# A phenylalanine loop and an isoleucine patch: how a nanobody reads a HIT family protein

The most distinctive residue of this site is a phenylalanine on a loop of the target, within reach of a binder and preceded by a serine and a valine. Nearby, a short N-terminal helix offers isoleucines, a lysine and, just before it, a pair of aspartates. A binder here has to satisfy greasy and charged surfaces at once.

The target is a HIT family protein from Bacteria candidate phyla; the family is named for its histidine triad motif and includes many nucleotide-binding enzymes. The binder is a nanobody, a single antibody domain that makes contact mainly through its loops, the CDRs. Structures and binding effects alike are computed here, not measured in a laboratory, and whether any of these designs really binds is unknown.

Target sequence: MDDCIFCKIANGNILAKKIYENEYVYAFLDASPKGKGHTLVIPKAHFENIYDVNEKVLCDIYTVVKKLSIHLKKKLNCGGITIVQNNEEIGGQSVFHLHVHILPKYEVEENDYDMDELWKLLSIEEL

Starting nanobody: QVQLQESGGGTVQPGGSLKLSCSAAPEISDSLGVMGWFRQAPGQEREFVAGIYIGYNAPYYADSVKGRFTISRDNAMNAVYLQMNSVKAEDTAVYYCAARTKGFLSFRERYLAYWGQGTQVTVSS

This is the structural model for those sequences.
Amino acid sequence: MDDCIFCKIANGNILAKKIYENEYVYAFLDASPKGKGHTLVIPKAHFENIYDVNEKVLCDIYTVVKKLSIHLKKKLNCGGITIVQNNEEIGGQSVFHLHVHILPKYEVEENDYDMDELWKLLSIEEL
Amino acid sequence: QVQLQESGGGTVQPGGSLKLSCSAAPEISDSLGVMGWFRQAPGQEREFVAGIYIGYNAPYYADSVKGRFTISRDNAMNAVYLQMNSVKAEDTAVYYCAARTKGFLSFRERYLAYWGQGTQVTVSS
Repeated sequence: MDDCIFCKIANGNILAKKIYENEYVYAFLDASPKGKGHTLVIPKAHFENIYDVNEKVLCDIYTVVKKLSIHLKKKLNCGGITIVQNNEEIGGQSVFHLHVHILPKYEVEENDYDMDELWKLLSIEEL
Repeated sequence: QVQLQESGGGTVQPGGSLKLSCSAAPEISDSLGVMGWFRQAPGQEREFVAGIYIGYNAPYYADSVKGRFTISRDNAMNAVYLQMNSVKAEDTAVYYCAARTKGFLSFRERYLAYWGQGTQVTVSS
């Protein structure tokens, strides 16, 4: 809890490139993205992974994931979206605060982009 | 073979200052997501001191060193520095640099993949 970077991002103690938030959910650009527009969606409250989150919060997260996927596809004109949620180290989980990856996919790799310009393009107050 | 190299250890008087350095080997430096410092006093468990979440340019400090120690990073040299001010006898320890690749953002000891050999800091009058 005290050393959880995603808790600190969600409460504003660490600055991230926020795309969207509501009362329960925070979404931001991954600082080490796997591709253009790689977005993380997290609960503001601390849950480690899918095992300890309650169903209401889980639904809140995936409602935002759905809406953000549509938003990102429009803004980025990507070919498709992969959604990944990993649990435990062997399952690929690398930060022990529940997070969903939204991974825009392109027919040709998009390697030449400015993160600040991307942040400005994608940030949105209401979905 | 050496992935992280510490330097700057030594003897310092209580209330004094000392600056530690850690450099990452070129073959790992662009892949790091976290980098920081742990310390171990004789007969004690190794404990976290300070670290940086590299992609967020965000420092993080153990409570015992807040306000006294400052961590900083030199992107060009792929190095982190620990500025130790107002040192106390209880800061005497071997200080280890530690790091992990991008995507893994934790300073819990078991998740750090790269470790230096350590540098001794002794606070004595």

Residues are numbered sequentially along each chain, not by an antibody scheme. The phenylalanine is target Phe96, and Ser94 and Val95 precede it. In the starting model, Tyr53, Tyr56 and Ala58 of the binder's CDR2 cover the target's Ile5 and Ile14, with Tyr56 also reaching Ile9, Phe28 and Ala31. Tyr60 sits by Asp3 and Lys8 and bonds to the backbone of Asp2. From CDR3, the backbone of Gly103 hydrogen-bonds to Ser94, Phe104 and Tyr111 touch Phe96, Leu105 meets Ile5 and Val95, and Arg108 forms a salt bridge with Asp3.

## The N-terminal helix under CDR2

The first candidate carries one substitution in CDR2, p.Tyr53Trp. It is predicted to strengthen binding by a large margin over the starting design, and it becomes the running best. Tyr53 lies against the target's Ile5 and Ile14; Trp53 keeps both and adds Lys8, although the neighboring Tyr56 loses Phe28. A likely reason is that the larger aromatic side chain covers more of this mostly greasy patch.

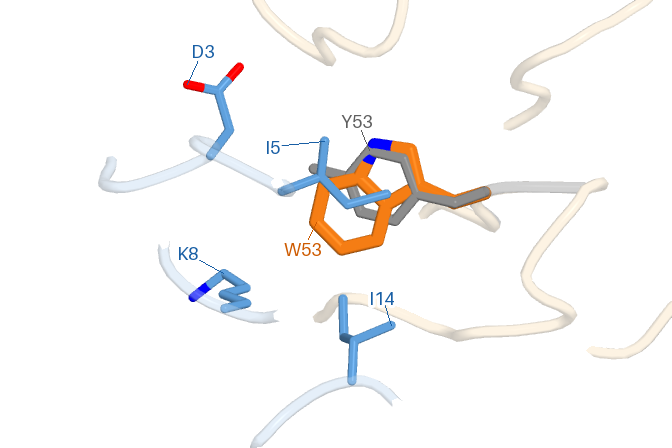
Close-up of p.Tyr53Trp near target residues Asp3, Ile5, Lys8 and Ile14, with the old side chain in gray, the new one in orange and the target in blue. In every panel, a dashed line is a polar contact in that particular model; the text goes by what most predictions agree on, which may be fewer bonds.

## The serine–phenylalanine loop and CDR3

The next candidate pairs p.Gly103Leu with p.Phe104Tyr, neighbors in CDR3. The calculation disfavors the pair, and the running best keeps Gly103 and Phe104. With leucine at 103, the backbone hydrogen bond to the target's Ser94 is gone and only a glancing contact remains. Tyr104 stays against Ser94 and gains a hydrogen bond to Glu89, while Leu105 loses Ile5. The missing backbone bond plausibly outweighs the new polar one, but the two substitutions cannot be judged separately.

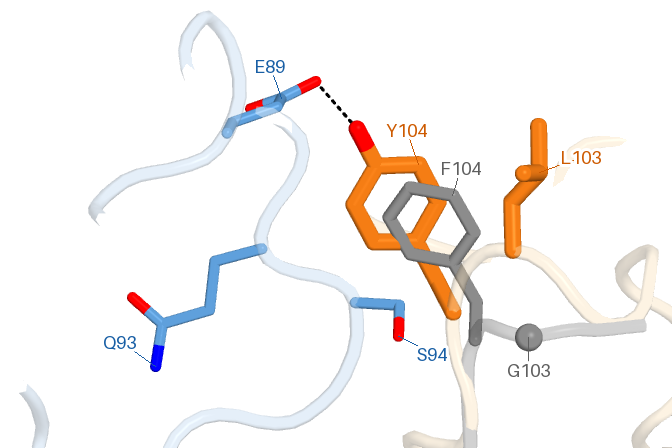
Close-up of p.Gly103Leu and p.Phe104Tyr near target residues Glu89, Gln93 and Ser94.

Farther along the same loop, a candidate tests p.Ser106Tyr alone. It is predicted to weaken binding greatly, so Ser106 stays. Ser106 only grazes the target's Asp3, whereas Tyr106 lies against Val95 and Phe96 and its side chain hydrogen-bonds to the backbone of Phe96. On paper that is a gain, and the contacts do not explain the result.

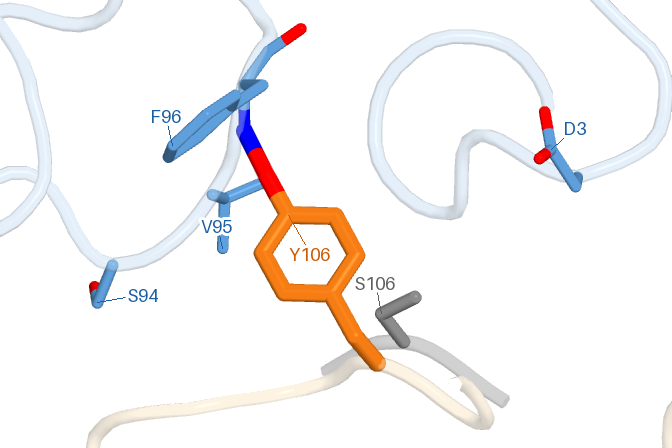
Close-up of p.Ser106Tyr near target residues Asp3, Ser94, Val95 and Phe96.

## The isoleucine patch and the acidic N-terminus

Attention returns to the helix with p.Val34Asn in CDR1 and p.Trp53Phe in CDR2. Together they are strongly disfavored by the calculation, and the running best retains Val34 and Trp53. Val34 makes no lasting contact with the target, while Trp53 covers Ile5, Lys8 and Ile14. The model cannot place the altered binder reliably, so no new contacts can be read. Phenylalanine's smaller surface may suit the patch less well, but the share due to Asn34 is unknown.

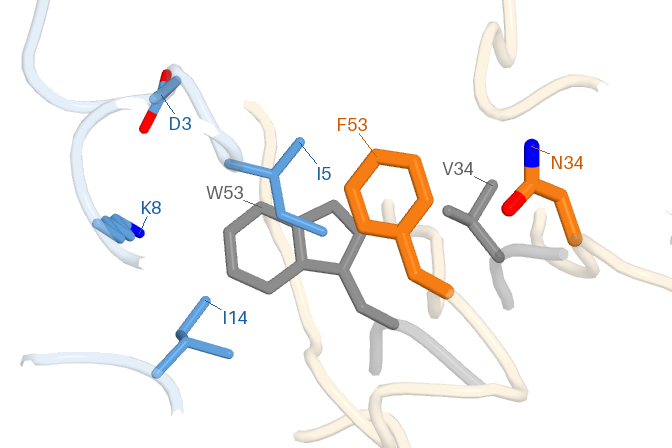
Close-up of p.Val34Asn and p.Trp53Phe near target residues Asp3, Ile5, Lys8 and Ile14.

Another candidate combines p.Tyr60His at the end of CDR2 with p.Ser106Lys in CDR3. Binding is predicted to weaken greatly, and neither substitution is carried forward. In the running best, Tyr60 spreads over the target's Met1, Asp2, Asp3 and Lys8; His60 keeps only Asp3. Lys106 does form a salt bridge with Asp3, and Tyr56 regains Phe28, but the binder's Asp63 now sits close to the target's Asp2, which has the same charge. The lost coverage at position 60 probably costs more than the new salt bridge returns.

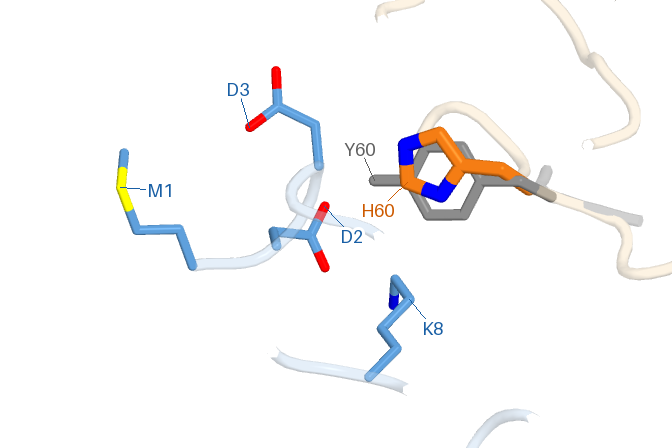
Close-up of p.Tyr60His near target residues Met1, Asp2, Asp3 and Lys8.

A triple candidate brings together p.Tyr60Phe, p.Phe104Tyr and p.Arg110Glu. The calculation disfavors it by a wide margin, and the running best is unchanged. Before the change, Tyr60 covers the acidic N-terminus and Lys8, Phe104 rests on Ser94, and Arg110 comes just within reach of the target's Glu89. Afterward there is no dependable model of the complex. Glu110 would put a negative charge near Glu89, which may contribute, but the three effects cannot be untangled.

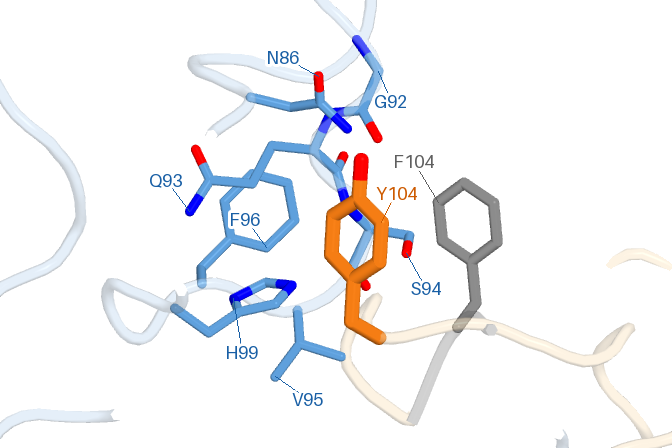
Close-up of p.Phe104Tyr, with the variant laid onto the earlier design's pose, near target residues Asn86, Gly92, Gln93, Ser94, Val95, Phe96 and His99.

At the center of CDR2, one candidate makes the single substitution p.Tyr56Leu. It is predicted to weaken binding greatly, so Tyr56 remains. Its ring touches the target's Ile5, Ile9, Ile14 and Ala31. With Leu56 the calculation settles on no trustworthy placement. Leucine is greasy too, but it is smaller and not aromatic, so it probably cannot cover the same area.

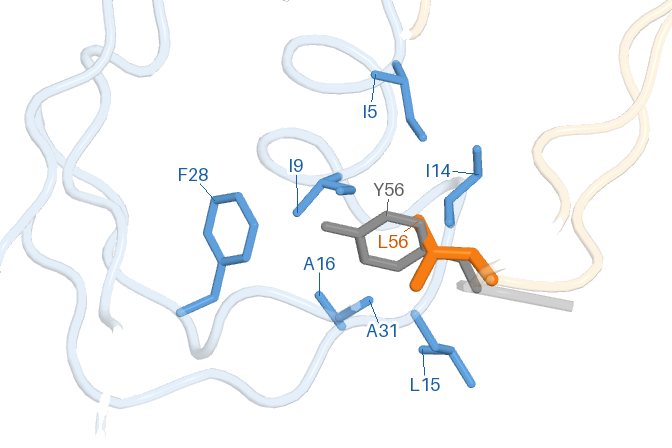
Close-up of p.Tyr56Leu near target residues Ile5, Ile9, Ile14, Leu15, Ala16, Phe28 and Ala31.

## The CDR3 loop against Ser94 and Phe96

In CDR3, p.Gly103Leu appears again, now with p.Phe107Tyr. This pair is strongly disfavored by the calculation, and Gly103 and Phe107 stay. Gly103 gives the backbone hydrogen bond to Ser94, while Phe107 makes only marginal contact with Asp3. The altered complex cannot be modeled with confidence. Leucine's bulk may be poorly tolerated so close to Ser94, though it has been tried only in company.

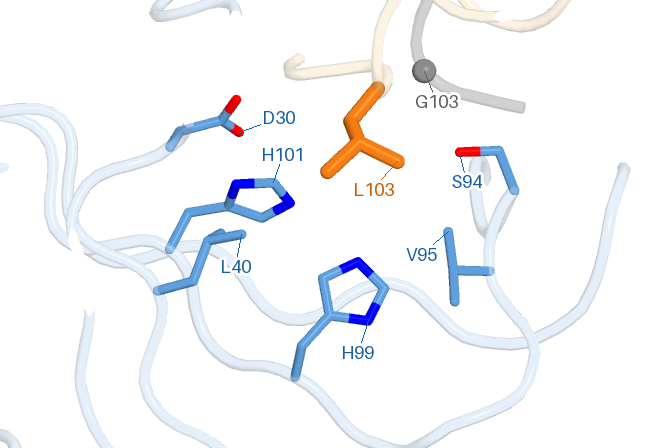
Close-up of p.Gly103Leu near target residues Asp30, Leu40, Ser94, Val95, His99 and His101.

The following candidate joins p.Gly55His in CDR2 to p.Lys102Gly and p.Ser106Tyr in CDR3. It is predicted to strengthen binding, and all three substitutions join Trp53 in the running best. His55 now touches the target's Ser32, a contact that Lys102 gives up on becoming glycine. Tyr106 lies against Asp3 and Phe96, and its side chain hydrogen-bonds to the backbone of Phe96; Tyr60 gains a hydrogen bond to Asp2. Since p.Ser106Tyr alone fares badly, its companions seem to matter. Glycine at 102 may give the loop the freedom to accommodate the tyrosine, but no candidate isolates that effect.

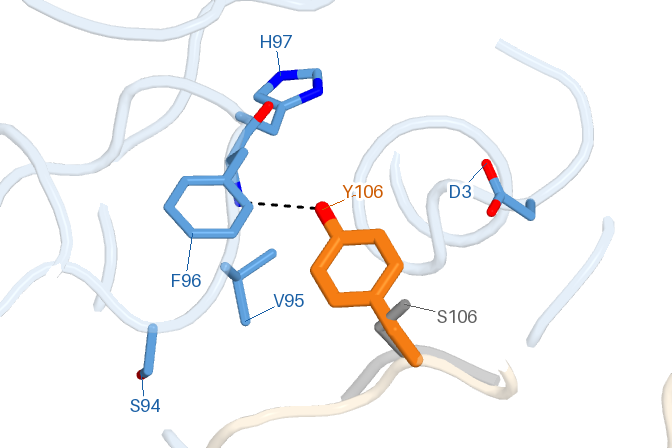
Close-up of p.Ser106Tyr near target residues Asp3, Ser94, Val95, Phe96 and His97.

Toward the end of CDR3, a candidate carries p.Tyr111Ser alone. Binding is predicted to weaken greatly, and Tyr111 is kept. Tyr111 rests against the target's Phe96; Ser111 reaches nothing on the target. The whole binder settles differently, with His55 losing Ser32 and Tyr60 losing both Lys8 and its hydrogen bond to Asp2. Serine is too small and polar to replace an aromatic partner for Phe96, which is the likeliest reason.

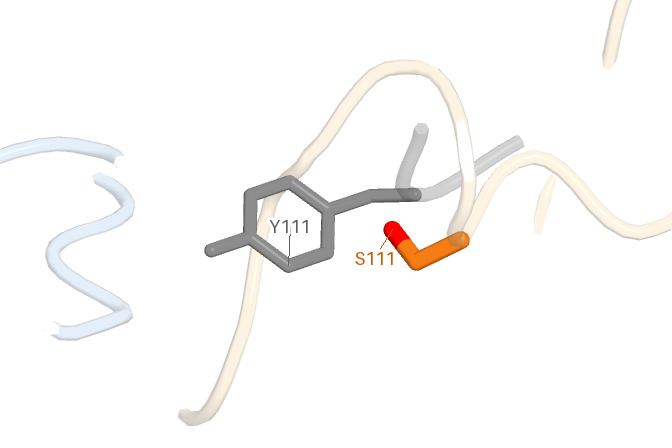
Close-up of p.Tyr111Ser, with the old binder laid onto the new pose; no target residue is close enough to be drawn.

Position 103 comes up once more with p.Gly103Thr on its own. The calculation sees essentially no change, and the running best keeps glycine. Thr103 preserves the backbone hydrogen bond to Ser94 and adds another to the same residue. The extra bond brings no predicted benefit, perhaps because Ser94 is already well served.

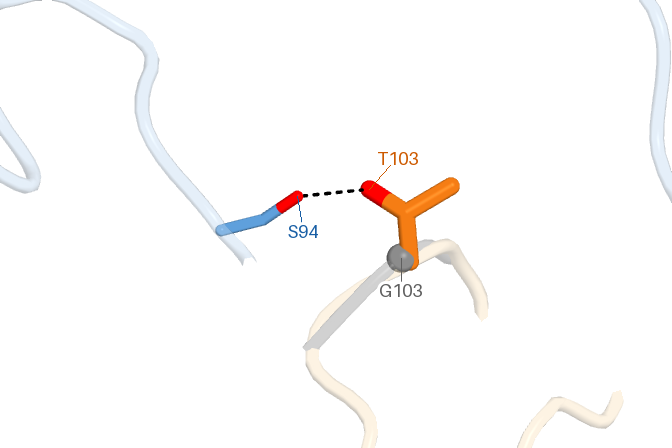
Close-up of p.Gly103Thr near target residue Ser94.

## Both loops at once

One candidate spans the two loops with p.Tyr56Phe, p.Tyr60Glu and p.Phe104His. It is predicted to weaken binding, and none of the three is adopted. Phe56 keeps every contact of Tyr56, with Ile5, Ile9, Ile14 and Ala31. Glu60 forms a salt bridge with Lys8 but gives up Tyr60's contacts with Asp2 and Asp3, including a hydrogen bond to Asp2. His104 hydrogen-bonds to Glu89 and loses Phe96. A negative side chain beside two aspartates is a plausible liability, though the blame cannot be divided.

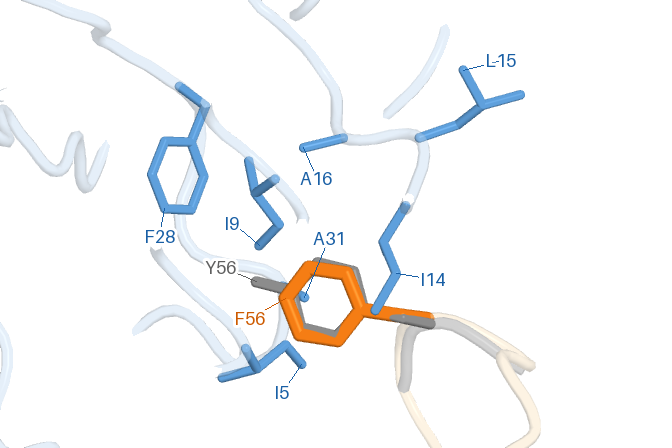
Close-up of p.Tyr56Phe near target residues Ile5, Ile9, Ile14, Leu15, Ala16, Phe28 and Ala31.

Next come p.Gly33Ser in CDR1 and p.His55Gly, which restores the original residue in CDR2. The pair is favored by the calculation, and both pass into the running best. Neither Gly33 nor Ser33 has a stable contact with the target, and Gly55 merely skims Ala31 where His55 touched Ser32. The visible gain is next door, where Tyr56 adds Ala16 and Phe28. That wider greasy contact may account for the improvement, but which substitution brings it about is not settled.

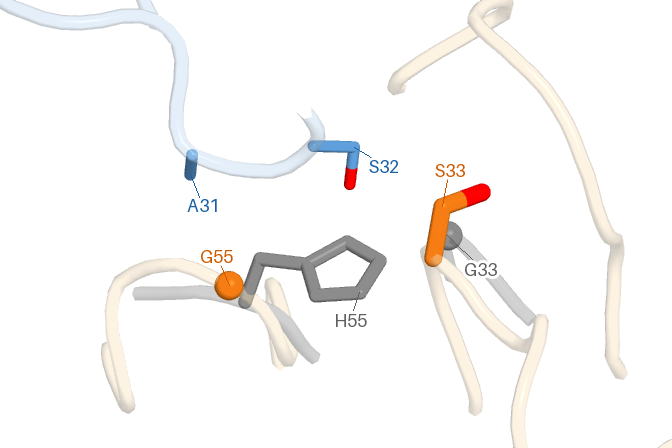
Close-up of p.Gly33Ser and p.His55Gly near target residues Ala31 and Ser32.

A single substitution, p.Tyr106Ser, now returns CDR3 to its original residue at that position. It is predicted to weaken binding, so Tyr106 stays. Tyr106 touches Asp3, Val95 and Phe96, with its side chain bonded to the backbone of Phe96; Ser106 has only a hydrogen bond to Asp3. In this setting the lost aromatic contact probably matters most, the reverse of the preference seen before the surrounding changes.

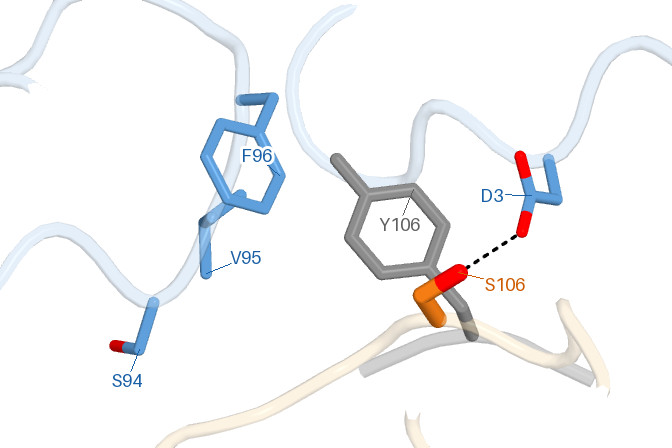
Close-up of p.Tyr106Ser near target residues Asp3, Ser94, Val95 and Phe96.

Another candidate places an aromatic ring in each loop, with p.Gly55Phe and p.Tyr106Phe. The calculation strongly disfavors the pair, and the running best stands. Phe55 touches Ser32, but Tyr56 loses Ala16 and Phe28. Phe106 keeps Val95 and Phe96 yet gives up Asp3 and the hydrogen bond to the backbone of Phe96, and Phe104 also loses Phe96. Without its hydroxyl, residue 106 cannot make that bond, which may be part of the cost; the share due to Phe55 is unresolved.

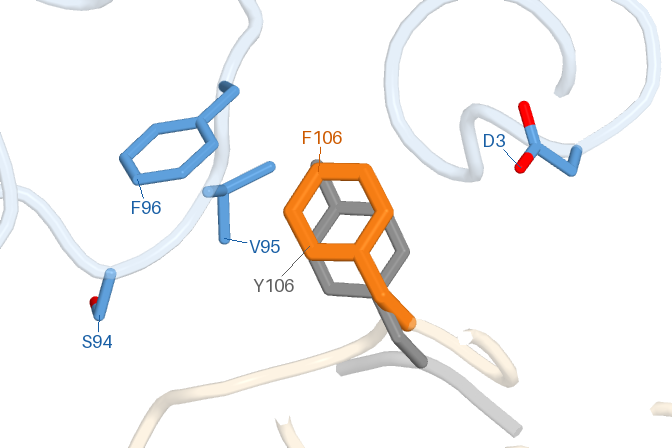
Close-up of p.Tyr106Phe near target residues Asp3, Ser94, Val95 and Phe96.

## The assembled interface

The overall best is therefore the design with p.Gly33Ser, p.Tyr53Trp, p.Lys102Gly and p.Ser106Tyr. It is predicted to bind much more strongly than the starting nanobody, and its modeled interface is a confident one.

Final nanobody: QVQLQESGGGTVQPGGSLKLSCSAAPEISDSLSVMGWFRQAPGQEREFVAGIWIGYNAPYYADSVKGRFTISRDNAMNAVYLQMNSVKAEDTAVYYCAARTGGFLYFRERYLAYWGQGTQVTVSS

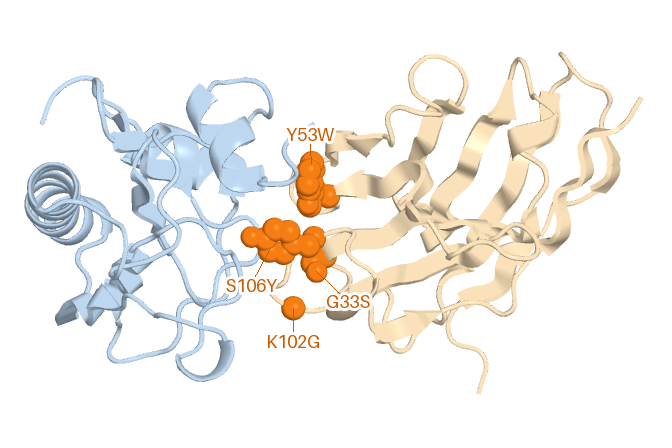
The whole final complex, with the target in pale blue, the binder in pale orange and the side chains that differ from the start as orange spheres.

## What this site wants from a binder

The predictions favor broad aromatic side chains over the target's isoleucine patch. At position 53, tryptophan is preferred to tyrosine, and the one candidate with phenylalanine fails, though in company with another change. At 56, tyrosine is the safe choice: leucine alone is costly, while phenylalanine keeps the contacts but has not been tested by itself. Position 55, beside it, does best as glycine in the final setting.

Near Asp2, Asp3 and Lys8, the predictions favor keeping Tyr60. Histidine, phenylalanine and glutamate there all belong to losing combinations, so the preference is consistent but not isolated. Arg108 holds a salt bridge with Asp3 throughout the starting and final models, and its positive charge suits this acidic corner, although it is never varied.

Along the loop from Ser94 to Phe96, the backbone hydrogen bond from position 103 is worth protecting. Glycine and threonine serve equally well, while leucine appears only in losing pairs. Phenylalanine at 104 is the prudent choice, since tyrosine and histidine have appeared only in combinations that lose. Tyr111 should also stay: replacing it with serine disrupts the whole pose, even though it is not among the main contacts of the final model.

Position 106 teaches caution. Tyrosine there is disfavored in one setting and favored in another, after changes that include glycine at 102. The predictions therefore favor judging a side chain together with its loop, and not counting on a new hydrogen bond or salt bridge to make up for lost aromatic coverage.